The target was a flavodoxin-like domain-containing protein from an Acidimicrobiaceae bacterium.

Target sequence: MNVLVTYSSRSGNTERTAEYIGGEFASRGHDVLVRPWDGLDFAEVSAADLVCVGTWVHGLFVVGQHAADTDRLRKMPMLWNKPVAAFMTYALNAGQAIDDMAEFLEQDMGANVIAGQSMRAKDAAKLVPGFVDDVLARVKVTA

Starting minibinder sequence: MRMSDRELRKYLKFFEKLRRYYSEYIRYYIGDLVAMAARVKRETGNEELSRLLFELARKIENGEISDEEIRRYLRKAERLVEEELRRQERRRRR

This is the structural model for those sequences.
Amino acid sequence: MNVLVTYSSRSGNTERTAEYIGGEFASRGHDVLVRPWDGLDFAEVSAADLVCVGTWVHGLFVVGQHAADTDRLRKMPMLWNKPVAAFMTYALNAGQAIDDMAEFLEQDMGANVIAGQSMRAKDAAKLVPGFVDDVLARVKVTA
Amino acid sequence: MRMSDRELRKYLKFFEKLRRYYSEYIRYYIGDLVAMAARVKRETGNEELSRLLFELARKIENGEISDEEIRRYLRKAERLVEEELRRQERRRRR
């Protein structure tokens, strides 16, 4: 299976988590590309059987927690009917940001969001195998 | 099975973004356009929208269409989806 893991990262936490996810899919025998959101090639997105899309949690106390960088997400190639797994990294509190991100990916990018998980950045390496297990189980059901 | 307003709004956003930002990359979506044409016919009966999408997909595949013409097709598709949304709203009010 061709897996594209794409991310936006400010501090490196999301980038490192994306690399863990890519490594886990690769260790299970999949063909993997790990790419930042900027400069994604339409051909790479088109060839992917699964796209993992990640960013970090951004939030102000008053307005709650939100997926960061969604304005730049709009400039990604459309994910029409692609199986998509969303992931987010956070330091303290994820709130409902992963649900908002999934809705954005479905409604604005056309994705078939099959999974979504928030991961505390310092626990990401430990959580990634379970996330990949969940994603692989769900991609078989939706395929 | 019947297309919901939510599904039709997803189509509307797809056509709008493709027209505004990605018309030069439309060849990556030929298969999607054909699938959409079939689903629209099956689930709404909107023959005009279905034929428009199928014709667009075939013109792109044949390479005999300019970016300007692609954008005109996409604008028409947007109008037809908006009309379909209005039809479905009228049915619910009766």

Every structure and every effect on binding described here was predicted by computer, and none was measured.

The first step put asparagine in place of Arg6, alanine in place of Tyr11 and isoleucine in place of Tyr22 in the binder. The starting design had no reliable placement on the target, so the old residues had no known partners. The complex with these substitutions was predicted to be looser than the starting one. The variant could not be placed reliably either, leaving no contacts to explain the difference, and the starting design was kept.

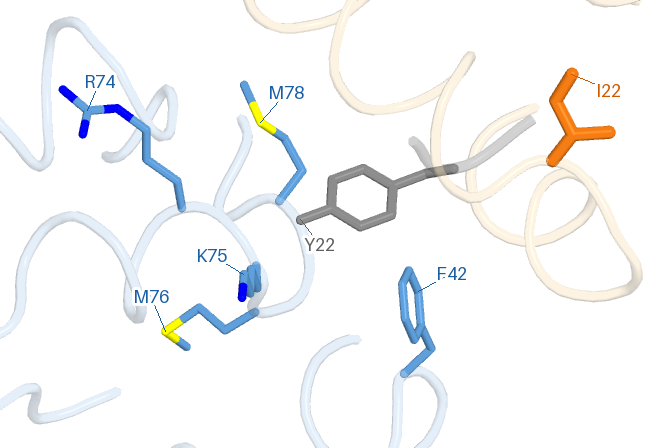
Isoleucine in place of binder Tyr22 near target Phe42, Arg74 and Met78, with the old side chain gray, the new one orange and the target's residues blue. Throughout, dashed lines are the polar contacts of just the one model drawn; only those that persist from model to model count as bonds in the text.

The second step put arginine in place of Lys10, in the binder's first helix, and glutamine in place of Tyr25, in its second. Again, the old residues had no dependable contacts. The prediction flagged a large gain in affinity, and this variant became the best design so far. It now had a well-defined position on the target. Arg10 lay against target Trp80, Gln107 and Gly110, and hydrogen-bonded to target Asn81 and the backbone of Glu106 and Gly110. Gln25 rested on target Phe42. Arginine's flat, hydrogen-bonding tip may have suited those backbone groups, and glutamine may have fitted beside Phe42 more easily than tyrosine, but neither substitution could be credited alone.

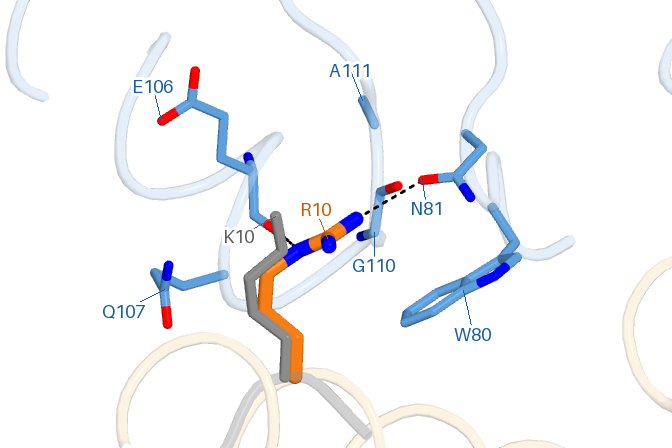
Arginine in place of binder Lys10, with target Trp80, Asn81, Glu106, Gln107 and Gly110.

The third step put leucine in place of Lys17, phenylalanine in place of Tyr21 and tyrosine in place of Gln25. Lys17, in the first helix, had hydrogen-bonded to the backbone of target Arg74 and touched Met78. Tyr21, in the following loop, had contacted target Phe42 and Met78 and bonded to the latter's backbone, while Gln25 had met Phe42. Swapped into the best design so far, these residues were predicted to impair binding severely. The binder lost its defined position, and the variant was dropped. Leucine and phenylalanine side chains cannot donate hydrogen bonds, which may have mattered, as may the return of a bulky ring at position 25.

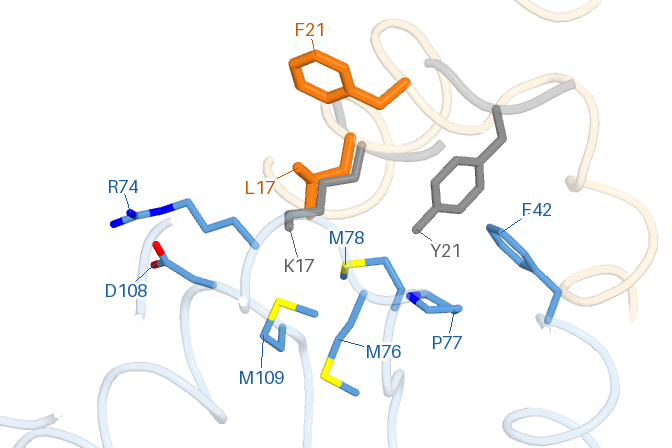
Leucine in place of binder Lys17 and phenylalanine in place of Tyr21, overlaid on the earlier design's pose near target Phe42, Arg74 and Met78.

The fourth step put phenylalanine in place of Lys13, aspartate in place of Phe14 and arginine in place of Lys17, all in the first helix. Lys13 had only grazed target Gln107 and Asp108, Phe14 had lain against target Met78 and Trp80, and Lys17 had reached Met78 and the Arg74 backbone. Predicted binding went down sharply, and the substitutions were discarded. No reliable placement remained. Aspartate was a plausible culprit, since it offered a small, charged group to a nonpolar surface that had held an aromatic ring.

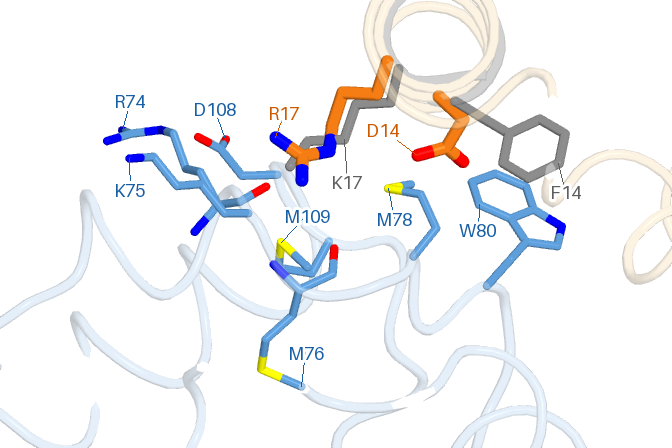
Arginine in place of binder Lys17 and aspartate in place of Phe14, overlaid on the earlier design's pose near target Arg74, Met78 and Trp80.

The fifth step put glutamine in place of Glu16, which had no lasting target contact, and isoleucine in place of Met36, a second-helix residue that touched target Trp80. The resulting complex was predicted to be far looser than with the best design so far, and the variant was set aside. Its placement was uncertain. Both substitutions were chemically mild, and the contacts did not explain so large a loss.

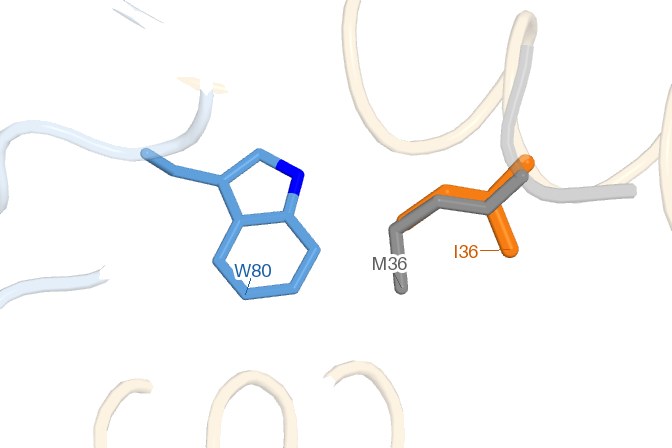
Isoleucine in place of binder Met36, beside target Trp80.

The sixth step put lysine in place of Arg10, aspartate in place of Gln25 and asparagine in place of Gln88. Arg10 had made its hydrogen bonds around target Trp80, Gln25 had touched target Phe42, and Gln88, in the fourth helix, had no steady partner. The prediction pointed to a large loss of affinity, so nothing was carried forward. The binder no longer settled in a defined position. A negative charge beside Phe42 may have been unfavorable, and the loss of arginine's hydrogen bonds may have added to the cost.

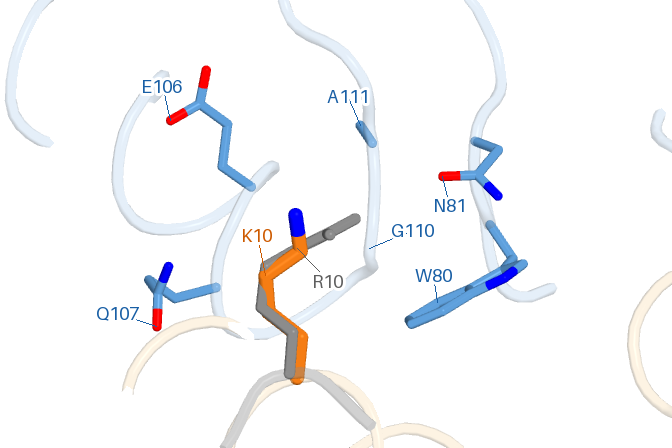
Lysine in place of binder Arg10, with target Trp80, Asn81, Glu106 and Gln107.

The seventh step put lysine in place of Arg10 and histidine in place of Phe14. Both old residues had contacted target Trp80, with Arg10 also bonding to nearby polar groups and Phe14 also covering target Met78. In the best design so far, this pair was computed to weaken binding greatly, and it was rejected. The variant had no dependable pose. Histidine keeps a ring but is smaller and more polar than phenylalanine, so it probably matched the nonpolar surface less well.

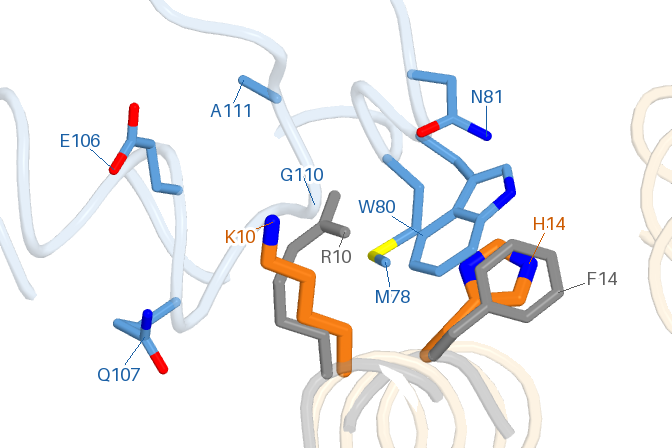
Lysine in place of binder Arg10 and histidine in place of Phe14, near target Met78, Trp80 and Gln107.

The eighth step repeated those two substitutions and added alanine in place of Arg6. That first-helix arginine had formed salt bridges with target Glu103 and Glu106 and leaned on Gln107. Expected binding again fell steeply, and the best design so far stood. There was no trustworthy placement to inspect. Alanine cannot pair with glutamate, but the other two substitutions had already produced a large loss, so this step could not reveal what Arg6 was worth.

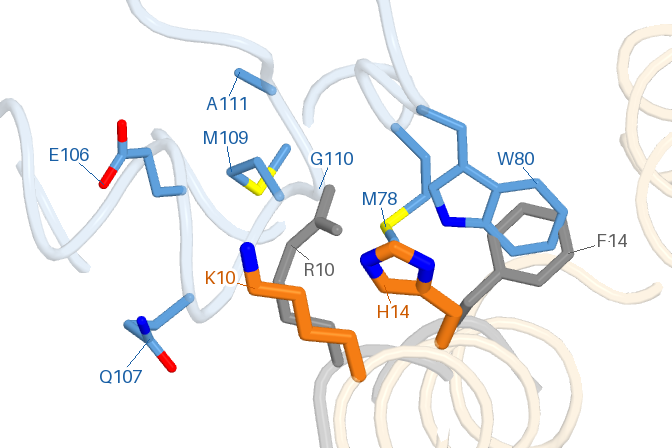
Lysine in place of binder Arg10 and histidine in place of Phe14, with target Met78, Trp80, Glu106 and Gln107.

The ninth step put lysine in place of Arg10 and methionine in place of its neighbor Tyr11, both of which had touched target Trp80. The complex was predicted to be about as tight as with the best design so far, and the pair was not adopted. Lys10 kept contact with target Trp80 and Gln107 without arginine's hydrogen bonds, and Met11 lay against Trp80. Those hydrogen bonds thus appeared dispensable, at least alongside methionine. This cast more suspicion on lysine's companions in the preceding three steps, especially Asp25 and His14.

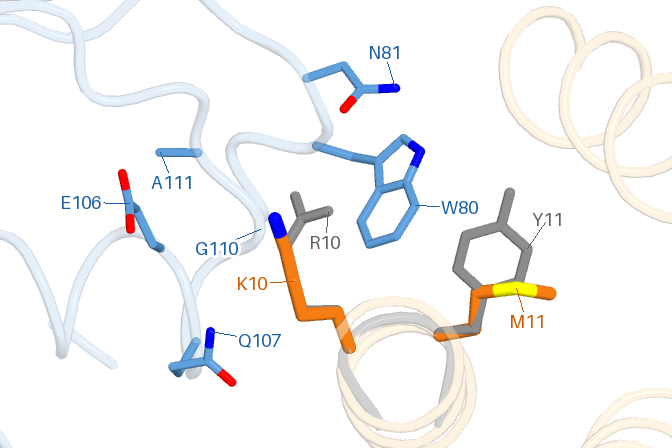
Lysine in place of binder Arg10 and methionine in place of Tyr11, with target Trp80, Glu106 and Gln107.

The tenth step put glutamine in place of Glu16 and glutamate in place of Arg20 in the first helix, and aspartate in place of Gly31 in the second. None of the old residues had a steady target contact. The prediction flagged a gain in affinity, and the variant became the best design so far. The new residues also stayed clear of the target, but binder Lys13 now rested against target Asp108. The effect was presumably indirect. Replacing glycine can steady a helix, and the added negative charge may have eased repulsion within this strongly positive binder.

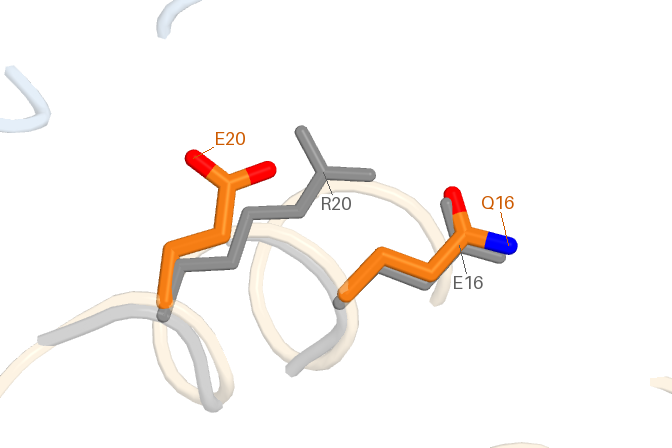
Glutamine in place of binder Glu16 and glutamate in place of Arg20, with no target residue close enough to be drawn.

The eleventh step put tyrosine in place of Arg10 and isoleucine in place of both Tyr29 and Met36. Arg10 had touched target Trp80 and Gln107 and bonded to the backbone of Glu106 and Gly110. Tyr29, in the second helix, had contacted target Phe42 and Met78 and bonded to the Met78 backbone, while Met36 had met Trp80. Swapped in together, these were predicted to impair binding heavily and were discarded. The defined pose disappeared. Isoleucine at position 29 lacked both ring and hydroxyl, and a rigid tyrosine may have fitted poorly at position 10.

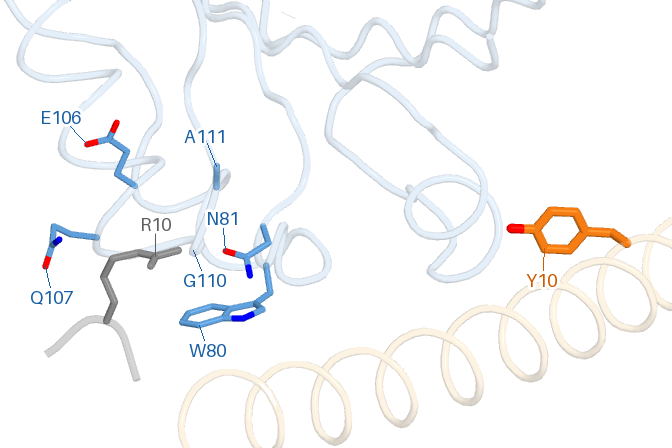
Tyrosine in place of binder Arg10, overlaid on the earlier design's pose near target Trp80, Glu106, Gln107 and Gly110.

The twelfth step put lysine in place of Arg9 and asparagine in place of Lys13. Arg9, in the first helix, had just brushed target Gln107, and Lys13 had formed a salt bridge with target Asp108. Predicted binding stayed about the same, so the best design so far was retained. Lys9 had no steady partner, and Asn13 hydrogen-bonded to the backbone of target Gln107. One polar contact may have made up for another, or the salt bridge may have contributed little.

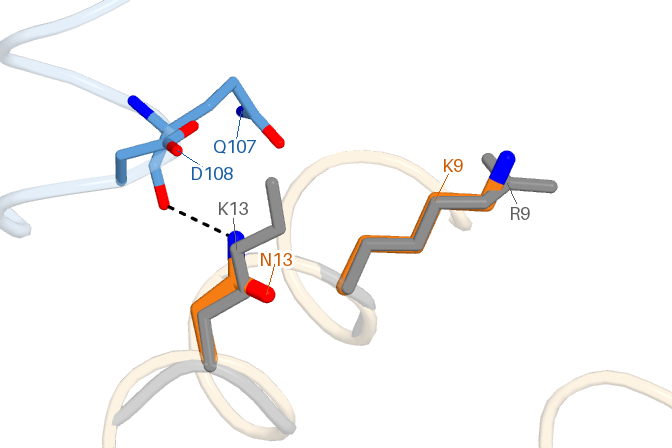
Asparagine in place of binder Lys13 and lysine in place of Arg9, with target Gln107 and Asp108.

The thirteenth step put arginine in place of Phe14 and phenylalanine in place of Tyr29. Phe14 had covered target Met78 and Trp80, and Tyr29 had touched target Phe42 and bonded to the Met78 backbone. The modelled complex was much looser than with the best design so far, and the variant was dropped. It could not be placed with confidence. Like aspartate and histidine before it, arginine brought polarity to position 14, while phenylalanine removed the hydroxyl at position 29. Either could have accounted for the loss.

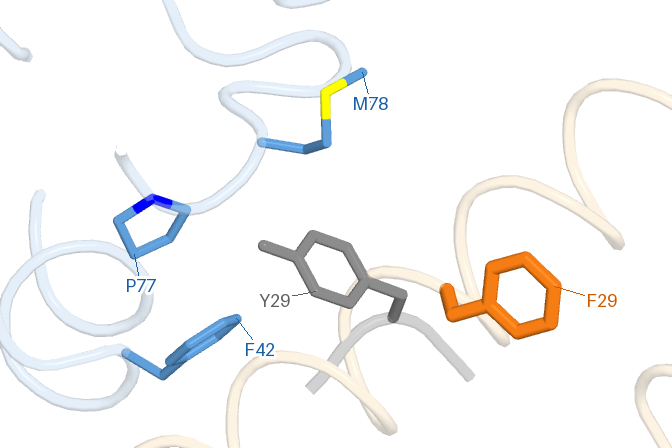
Phenylalanine in place of binder Tyr29, overlaid on the earlier design's pose near target Phe42, Pro77 and Met78.

The fourteenth step put lysine in place of Arg10, methionine in place of Tyr11 and isoleucine in place of Met36. All three old residues had touched target Trp80, and Arg10 had also bonded to the target's backbone. The prediction indicated higher affinity, and this became the best design so far. All three new residues contacted Trp80, and Lys10 also touched target Glu106 and Gln107, though the backbone bonds were gone. The side chains may have fitted around the tryptophan better as a set. Ile36 could not take sole credit, because it had appeared in two poorly faring variants, and the rest of the binder had changed since the other pair was tried alone.

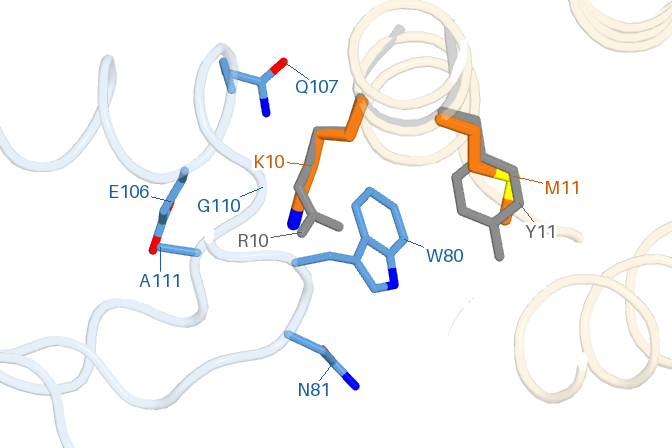
Lysine in place of binder Arg10 and methionine in place of Tyr11, near target Trp80, Asn81, Glu106 and Gln107.

The fifteenth step put isoleucine in place of Tyr29 and methionine in place of Asp32, both in the second helix. Tyr29 had held its contacts with target Phe42 and Met78, and Asp32 had lain against target Trp80. These substitutions were expected to weaken binding greatly and were not kept. No dependable placement was found. Every variant lacking Tyr29 had now fared badly, which suggested that its bond to the Met78 backbone mattered, although it was never replaced alone.

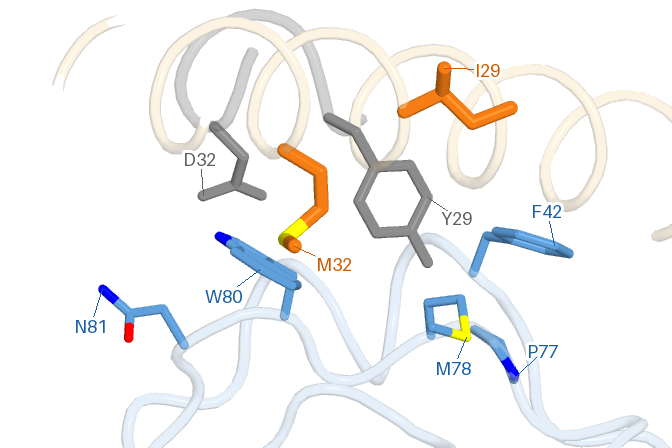
Isoleucine in place of binder Tyr29 and methionine in place of Asp32, overlaid on the earlier design's pose near target Phe42, Met78 and Trp80.

The sixteenth step put leucine in place of Phe54 and lysine in place of Glu61 in the third helix, and glutamine in place of the terminal Arg94. None had a lasting target contact. Computed binding hardly moved, and the best design so far remained. The new residues made no steady contacts either, which probably explained the lack of effect.

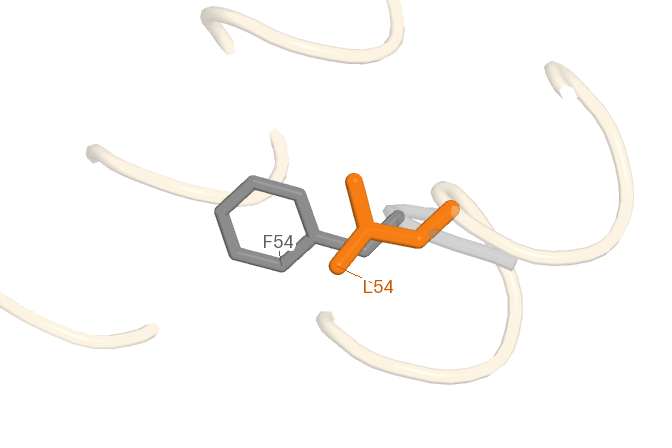
Leucine in place of binder Phe54, with no target residue near enough to be drawn.

The seventeenth step put arginine in place of Lys10, tryptophan in place of Tyr21 and asparagine in place of Asp32. Lys10 and Asp32 had both touched target Trp80, and Tyr21 had contacted target Phe42 and bonded to the Met78 backbone. The complex was predicted to be far looser than with the best design so far, and the variant was rejected. Its position on the target became uncertain. Arginine had served at position 10 before, so the other substitutions were likelier causes. Tryptophan was bulkier and lacked tyrosine's hydroxyl, and both variants that replaced Asp32 had also fared badly.

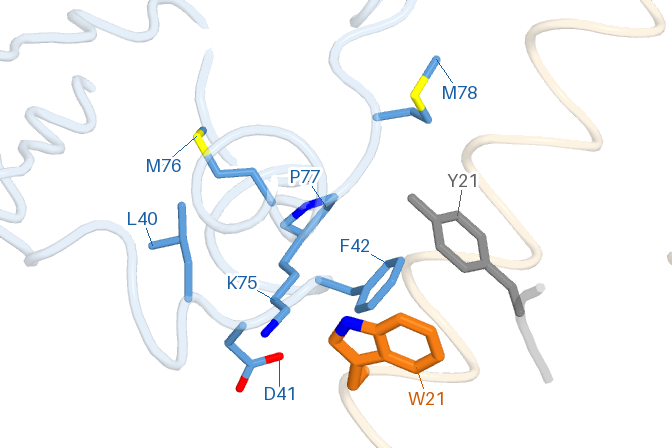
Tryptophan in place of binder Tyr21, overlaid on the earlier design's pose near target Phe42, Pro77 and Met78.

The best design overall came from the fourteenth step and was predicted to bind far better than the starting one, with a well-defined interface. It differed from the start at Met11, Gln16, Glu20, Gln25, Asp31 and Ile36, with position 10 back at lysine.

Final sequence: MRMSDRELRKMLKFFQKLREYYSEQIRYYIDDLVAIAARVKRETGNEELSRLLFELARKIENGEISDEEIRRYLRKAERLVEEELRRQERRRRR

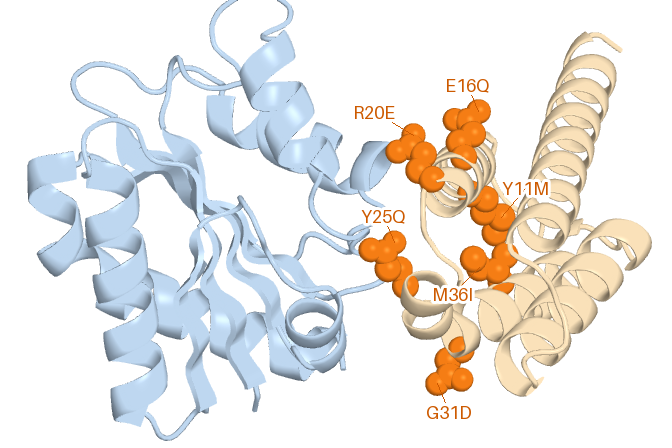
The final complex, with the target pale blue, the binder pale orange and the side chains that differ from the start as orange spheres.

The predictions favored a binder that covered target Phe42, Met78 and Trp80 with its first two helices and the loop between them. Around Trp80 they favored phenylalanine at binder position 14, a long, positive side chain at 10 and aspartate at 32, with methionine at 11 and isoleucine at 36 working in combination. Beside Phe42 and Met78 they favored tyrosines at 21 and 29, each bonding to the Met78 backbone, and glutamine at 25. Binder Tyr28 also covered target Phe42, Ala43 and Ser46 but was never varied. At the edges, the favored design paired binder Arg6 with target Glu103 and Glu106 and binder Lys17 with the Arg74 backbone, while position 13 accepted lysine or asparagine.

The predictions argued against polar or charged residues at binder position 14, replacement of Tyr21, Tyr29 or Asp32, aspartate or tyrosine at 25, and tyrosine at 10. Each of these warnings rested on substitutions made in groups, so each remained an inference. Positions outside the interface were also worth exploring, since the set of Gln16, Glu20 and Asp31 improved predicted binding with no steady target contact of its own.